Client: The target is an N-acetyltransferase from Bacteroidota: MKEAFNDIPLRNNKADNRFEMTFENYVSFIEYDQAGDTVSLLHTEVDPALEGKGVGTALVEKVLTEIEKREGKLIPLCPFVVAYIKRHPEWERLIVA

The starting nanobody is: QVQLQESGGGSVQAGGSLKLSCAASGRTDDIWFFGWFRQAPGQDREFVATILEWGLTAYADSVKGRFTISRDNAKNTGYLQMNSLKPEDTAVYYCAALVEDDTDSMRASLYWGQGTQVTVSS

Computed backbone of the complex, before any changes:
Amino acid sequence: MKEAFNDIPLRNNKADNRFEMTFENYVSFIEYDQAGDTVSLLHTEVDPALEGKGVGTALVEKVLTEIEKREGKLIPLCPFVVAYIKRHPEWERLIVA
Amino acid sequence: QVQLQESGGGSVQAGGSLKLSCAASGRTDDIWFFGWFRQAPGQDREFVATILEWGLTAYADSVKGRFTISRDNAKNTGYLQMNSLKPEDTAVYYCAALVEDDTDSMRASLYWGQGTQVTVSS
């Protein structure tokens, strides 16, 4: 994750079931479903204006870190998250067995 | 293009078993995962199980211990063995597959089958 994103907060929008990050006035998000301690990550959207700036990677890293902090389990159903975990297999420890 | 064809659905009494299959055809060289989802009338589609290309599996709490997901990479086919079926398992079951793009190995596209009905009678 680029240092530019370190101080940007992750918002948990429970009304819309989305983890959100605002960068340069654009909101990027991961849609989720929560069942007990298990979080299914369903869809990732990064505003096209932010393409190529590493926003998607930062968003995924913040969300995975938040799930780990809450002692949650992960079901990765979103292409972006699965691709991230393929590159960073240490995060497999969160996936429900 | 990738196409998914489900089979193995049907009617069964409570406590029975069914095995669903999901055969992928077309450009299917690198299927990152197979997944099963289900939708009962008037409800949102819900996650059932997934299996990633390296064999890691995940299940919804409501099916753990009763359902087993597997895949046969040589046949590009995913399977869902459903045991100890309950009336609450009645739904249309959808296969999903995440398939690596042919021009960019860092991207993938999600494909859906047309669904197969599972009905569990009490």

Consultant: All structures and outcomes here are model predictions, untested by experiment.

Client: Numbering each chain sequentially, the first step is p.Leu52Tyr + p.Trp54Ser in the binder's CDR2. Leu52 has no stable contact, while Trp54 lies against target Lys86 and hydrogen-bonds to target Glu92. Is the variant a weaker or stronger partner?

Consultant: Much stronger, the prediction suggests, and both substitutions carry forward. Tyr52 rests on target Pro76 and hydrogen-bonds to its backbone, while Ser54 only grazes Glu92. The new anchor may outweigh the lost tryptophan contacts.

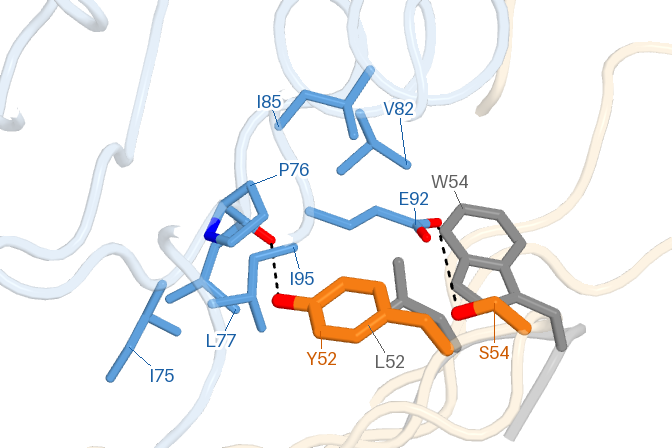
Close-up of p.Leu52Tyr + p.Trp54Ser, with old side chains gray, new ones orange, and target residues, including Pro76 and Glu92, blue. The close-ups each come from a single predicted structure, whose polar contacts are dashed; a bond that most other predictions lack is treated as absent in the text.

Client: In CDR1, Phe33 touches target Leu77 and Val82; in CDR3, Leu110 has no lasting contact. What verdict would you give p.Phe33Tyr + p.Leu110Ile?

Consultant: Favourable; predicted binding goes up, making this the best design so far. Tyr33 keeps those contacts and adds a hydrogen bond to Leu77's backbone, while Ile110 reaches target Pro79. Either could explain the gain.

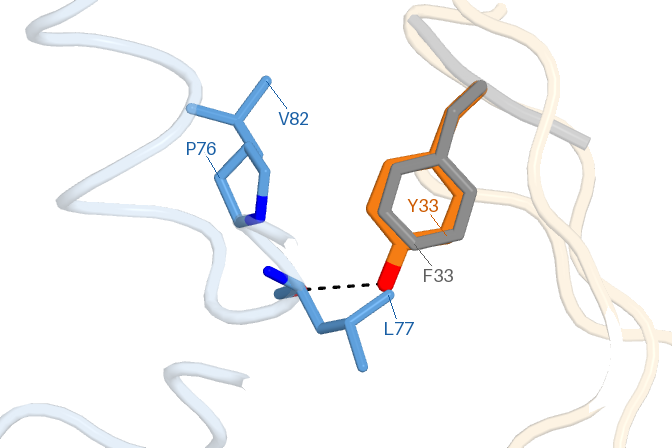
p.Phe33Tyr beside target Pro76, Leu77 and Val82.

Client: p.Tyr33Lys + p.Glu53Trp replaces that tyrosine and a CDR2 glutamate salt-bridged to target Lys86. With only those differences, would binding remain the same?

Consultant: No, it is expected to fall sharply, so neither is kept. No reliable binding arrangement emerges; losing both ring and charge pair is a plausible cause.

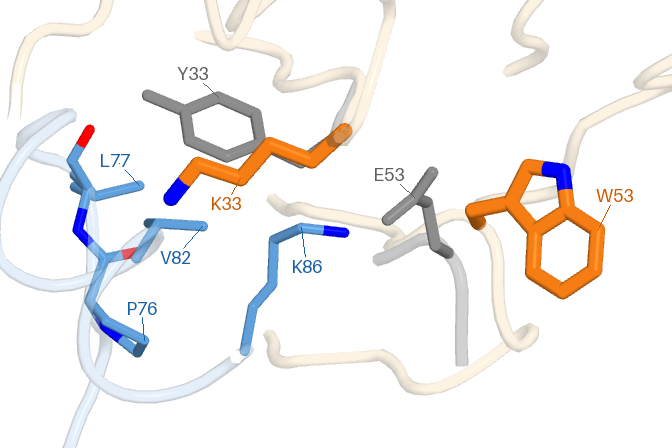
p.Tyr33Lys + p.Glu53Trp overlaid on the earlier pose, near target Leu77 and Lys86.

Client: Tyr52 bonds to target Pro76, and Ser54 brushes target Glu92. Is binding preserved with p.Tyr52Phe + p.Ser54Tyr?

Consultant: No, predicted binding is reduced. Phe52 still meets Pro76 but lacks the hydroxyl for the hydrogen bond, and Tyr54 finds no regular partner. The missing bond may be responsible.

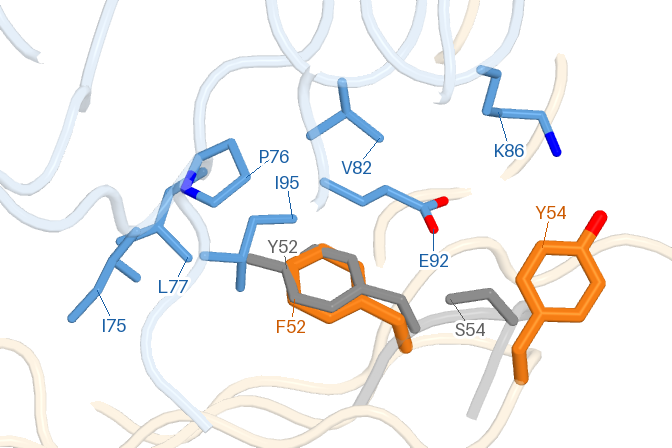
p.Tyr52Phe + p.Ser54Tyr near target Pro76 and Glu92.

Client: Rate p.Tyr52Arg + p.Ser54Lys, which replaces the same Pro76 and Glu92 contacts.

Consultant: Very harmful, most likely, by the prediction. The binder cannot be placed confidently. Long, positive side chains may suit the largely nonpolar surface around target Pro76 poorly.

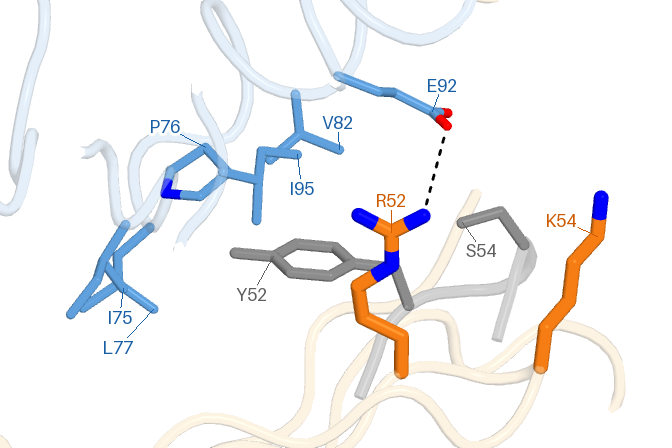
p.Tyr52Arg + p.Ser54Lys near target Pro76 and Glu92.

Client: p.Tyr52Pro + p.Tyr59Ala changes target Pro76's partner and a CDR2 tyrosine without stable contacts. Weaker or stronger?

Consultant: Far weaker in the model, with no dependable structure. Proline cannot supply tyrosine's hydrogen bond and might distort the loop.

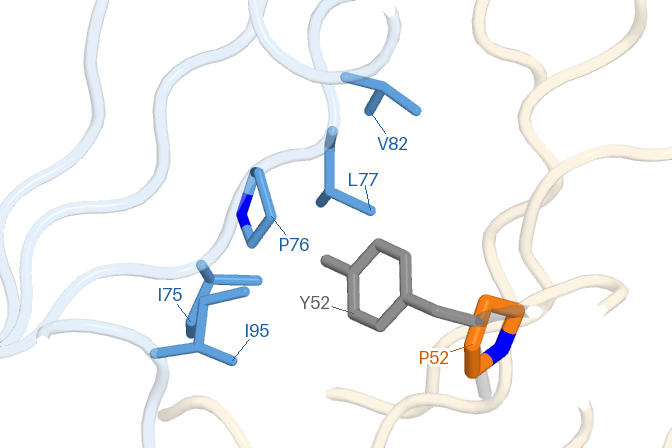
p.Tyr52Pro beside target Ile75, Pro76 and Leu77.

Client: What is your verdict on p.Tyr52Asn + p.Tyr59Asn, at the same bonded and unengaged tyrosines?

Consultant: Unfavourable; predicted binding drops steeply. The geometry is uncertain, but Asn52 is probably too short to reproduce tyrosine's bond.

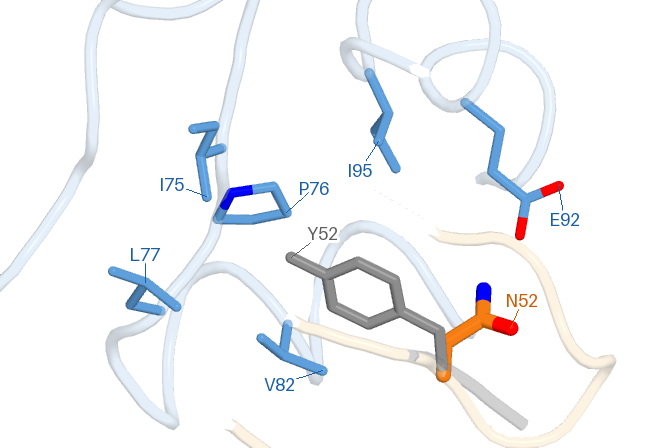
p.Tyr52Asn overlaid on the earlier pose, near target Pro76.

Client: Glu53 pairs with target Lys86, while Tyr59 has no partner. If p.Glu53Arg + p.Tyr59Ile were the only difference from the best design so far, would binding stay the same?

Consultant: No, computed binding decreases greatly. Neither new residue holds a contact. Charge reversal removes the salt bridge and may repel Lys86.

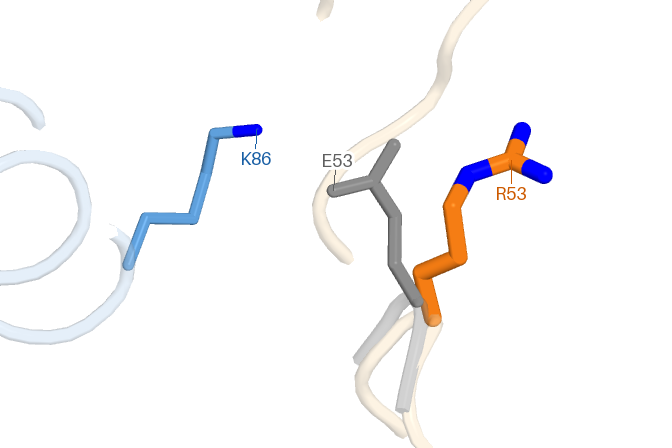
p.Glu53Arg beside target Lys86.

Client: Tyr52 and Ile110 sit against target Pro76 and Pro79, respectively. Is binding preserved with p.Tyr52Met + p.Ile110Tyr?

Consultant: No, it is predicted to be much reduced. Met52 touches target Ile95 instead. Tyr110 meets target Pro79 and Leu77 and bonds to Leu77's backbone, while binder Tyr33 loses its hold there, suggesting that the two tyrosines compete.

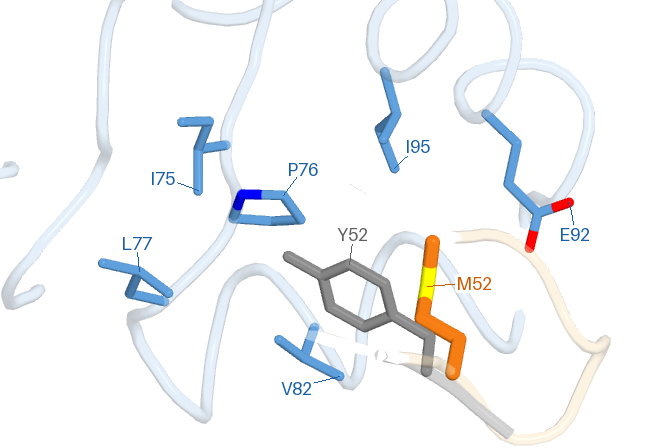
p.Tyr52Met near target Pro76 and Ile95.

Client: Rate p.Tyr52Trp + p.Ile110Leu, at those same two proline contacts.

Consultant: Strongly harmful to modelled binding. Trp52 lies against target Pro76 and Ile95 without the hydrogen bond, and Leu110 scarcely reaches Pro79. Extra bulk apparently cannot make up for these losses.

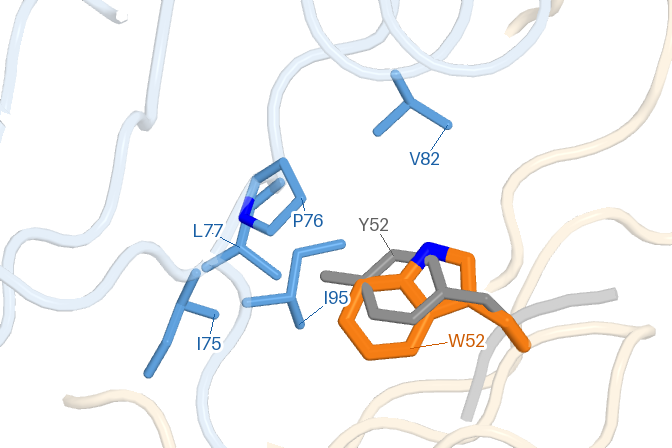
p.Tyr52Trp near target Pro76 and Ile95.

Client: Ala58, in CDR2, nestles against target Ile75 and Val96, and Ile110 against target Pro79. Is p.Ala58Phe + p.Ile110Val weaker or stronger?

Consultant: Much weaker, the model suggests. Phe58 adds target Ile95 and Ala97, Val110 retains Pro79, and binder Thr50 gains target Leu77. However, binder Tyr33 loses target Val82 and binder Leu56 loses target Glu92, so the larger ring may shift the interface.

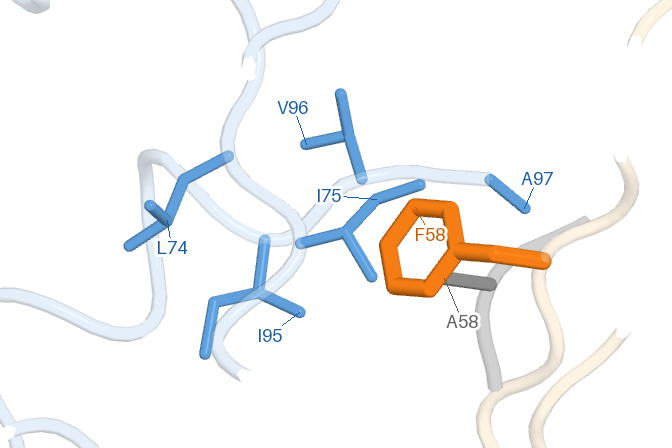
p.Ala58Phe among target Ile75, Ile95, Val96 and Ala97.

Client: Tyr33 holds target Leu77 and Val82; Tyr59 is unengaged. Your verdict on p.Tyr33Leu + p.Tyr59Asn?

Consultant: Unfavourable; predicted binding goes down. Leu33 merely skims target Pro76 and Val82, as Asn59 does target Val96 and Ala97. Binder Thr50 gains Leu77, but Ile110 leaves target Pro79. Losing Tyr33's ring and bond probably loosens this patch.

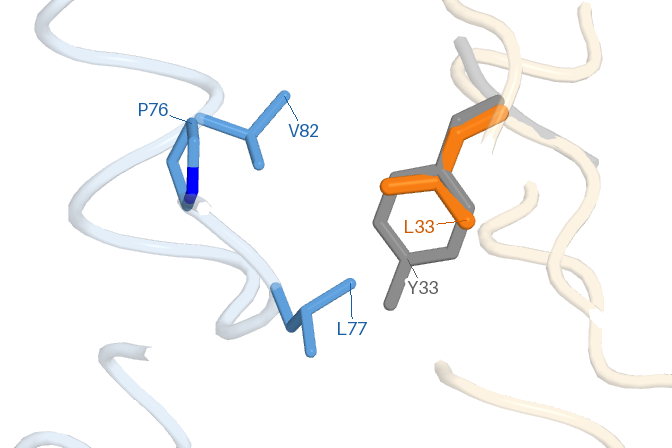
p.Tyr33Leu beside target Pro76, Leu77 and Val82.

Client: Ser54 grazes target Glu92, and Tyr59 holds nothing. Would binding remain the same with just p.Ser54Thr + p.Tyr59Phe?

Consultant: Yes, about the same in the prediction, so the best design so far stands. Thr54 also grazes Glu92 and Phe59 stays unengaged, consistent with mild changes at peripheral positions.

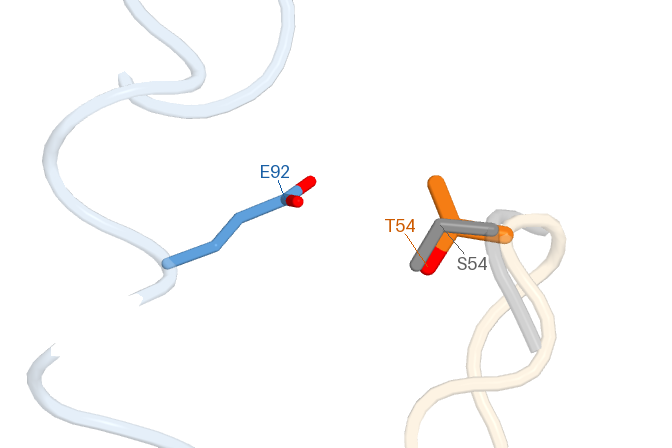
p.Ser54Thr beside target Glu92.

Client: Ala58 touches target Ile75 and Val96, next to the idle Tyr59. Is binding preserved with p.Ala58Val + p.Tyr59Trp?

Consultant: No, modelled binding is reduced. Val58 keeps only Ile75, and Trp59 gains no stable contact. A branched side chain may fit less well than alanine.

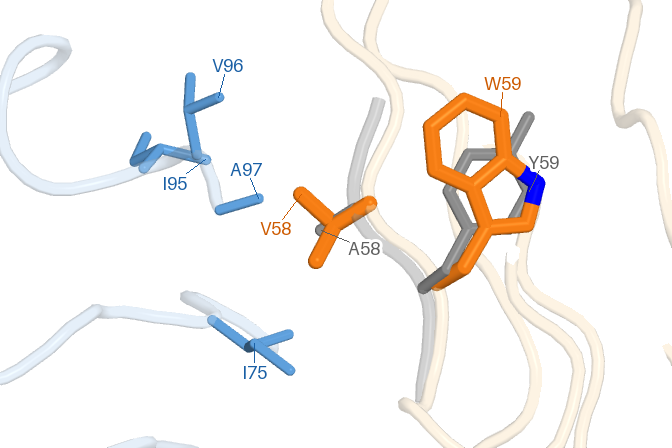
p.Ala58Val + p.Tyr59Trp near target Ile75 and Val96.

Client: Rate p.Ser54Thr + p.Tyr59Leu, where the old pair offers only serine's light touch on target Glu92.

Consultant: Neutral, most likely, for predicted binding, and it is not kept. Thr54 retains that touch and Leu59 stays free, suggesting that position 59 needs no ring. Binder Lys64 meets target Ala97 without evident benefit.

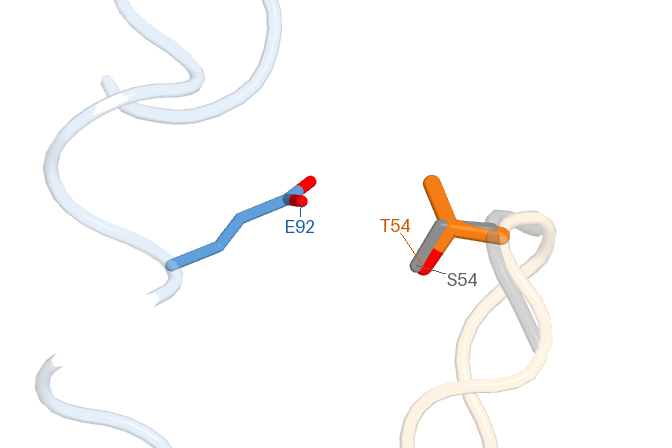
p.Ser54Thr with target Glu92.

Client: Tyr52 bonds to target Pro76, and Ile110 leans on target Pro79. Is p.Tyr52His + p.Ile110Val weaker or stronger?

Consultant: Far weaker, as computed, with no trustworthy placement. Histidine can hydrogen-bond but perhaps lacks tyrosine's reach.

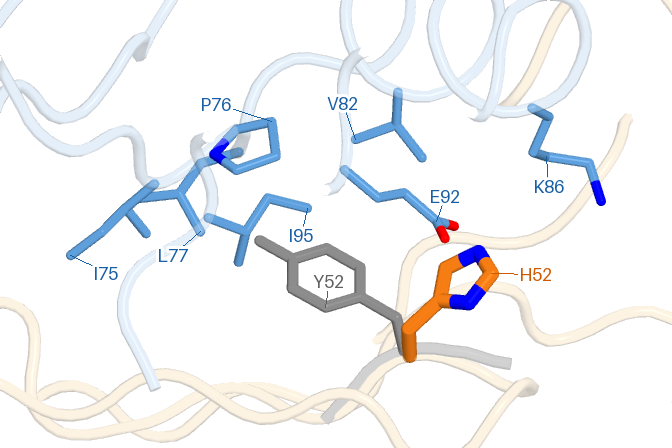
p.Tyr52His overlaid on the earlier pose, near target Pro76.

Client: Thr57 in CDR2 brushes target Ile95, and Ala108 in CDR3 brushes target Pro79. Your verdict on p.Thr57Tyr + p.Ala108Glu?

Consultant: Unfavourable; expected binding goes down. Tyr57 still only brushes Ile95, Glu108 holds no contact, and binder Met106 loses target Arg87. A disturbed CDR3 is possible, though the contacts leave the cause unclear.

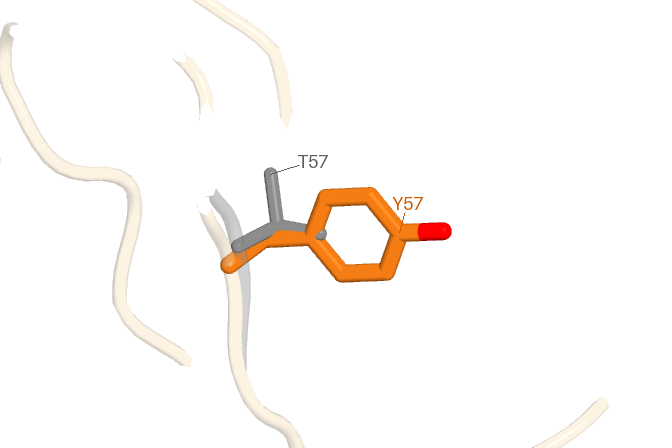
p.Thr57Tyr, with no target residue close enough to draw.

Client: With only p.Tyr52Trp + p.Tyr59Leu, replacing target Pro76's partner and the unengaged tyrosine, would binding remain the same?

Consultant: No, a large decrease is predicted. Trp52 touches target Pro76 and Ile95 without the bond, binder Ala58 loses target Ile75, and binder Asp61 approaches the like-charged target Asp37. Leu59 is tolerated alongside Thr54, so Trp52 is the likelier cause.

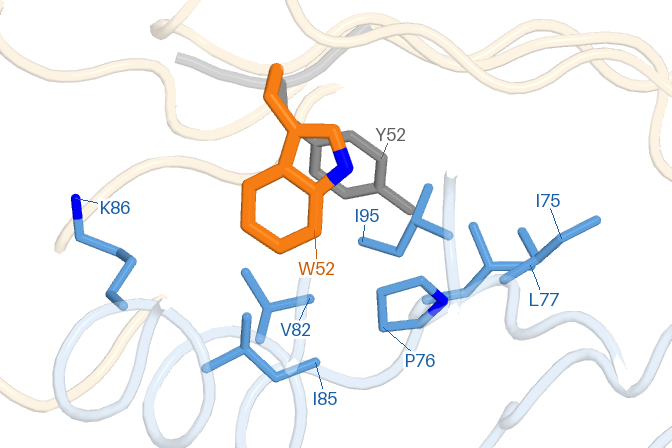
p.Tyr52Trp near target Ile75, Pro76 and Ile95.

Client: Ala58 contacts target Ile75 and Val96, while Arg107 in CDR3 just reaches target Glu51. Is binding preserved with p.Ala58Tyr + p.Arg107Asn?

Consultant: No, predicted binding is greatly reduced, and the complex is uncertain. Crowding at position 58 would fit the phenylalanine and valine results, although losing the arginine could contribute.

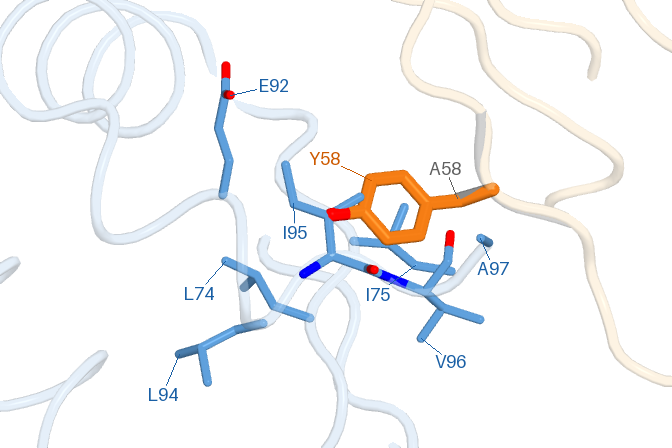
p.Ala58Tyr overlaid on the earlier pose, near target Ile75 and Val96.

Client: Which design is best overall?

Consultant: The one from the second step, carrying p.Phe33Tyr + p.Leu52Tyr + p.Trp54Ser + p.Leu110Ile, which is predicted to bind far better than the start: QVQLQESGGGSVQAGGSLKLSCAASGRTDDIWYFGWFRQAPGQDREFVATIYESGLTAYADSVKGRFTISRDNAKNTGYLQMNSLKPEDTAVYYCAALVEDDTDSMRASIYWGQGTQVTVSS

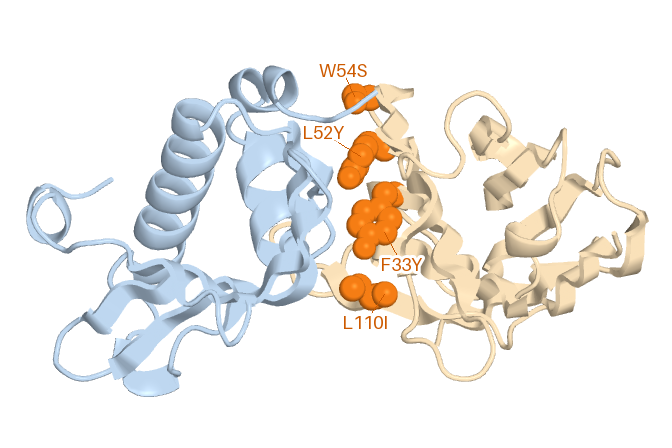
The final complex, with the target pale blue, the binder pale orange and side chains that differ from the start as orange spheres.

Client: What does this target want from a binder?

Consultant: The predictions favour tyrosines at binder positions 52 and 33, whose rings cover nonpolar surface while their hydroxyls bond to the backbone of target Pro76 and Leu77. They also favour Glu53 opposite target Lys86, a small Ala58 against target Ile75 and Val96, and Ile110 on target Pro79. Binder Trp32, Phe37, Phe47, Leu56, Leu98 and Met106 supply the surrounding packing, though no step varies them.

Position 54 accepts serine or threonine, and 59 accepts tyrosine, phenylalanine or leucine. The predictions argue against replacing either anchoring tyrosine, reversing the charge at 53 or enlarging 58, even when that adds contacts. Because every step pairs substitutions, each single-position preference remains an inference.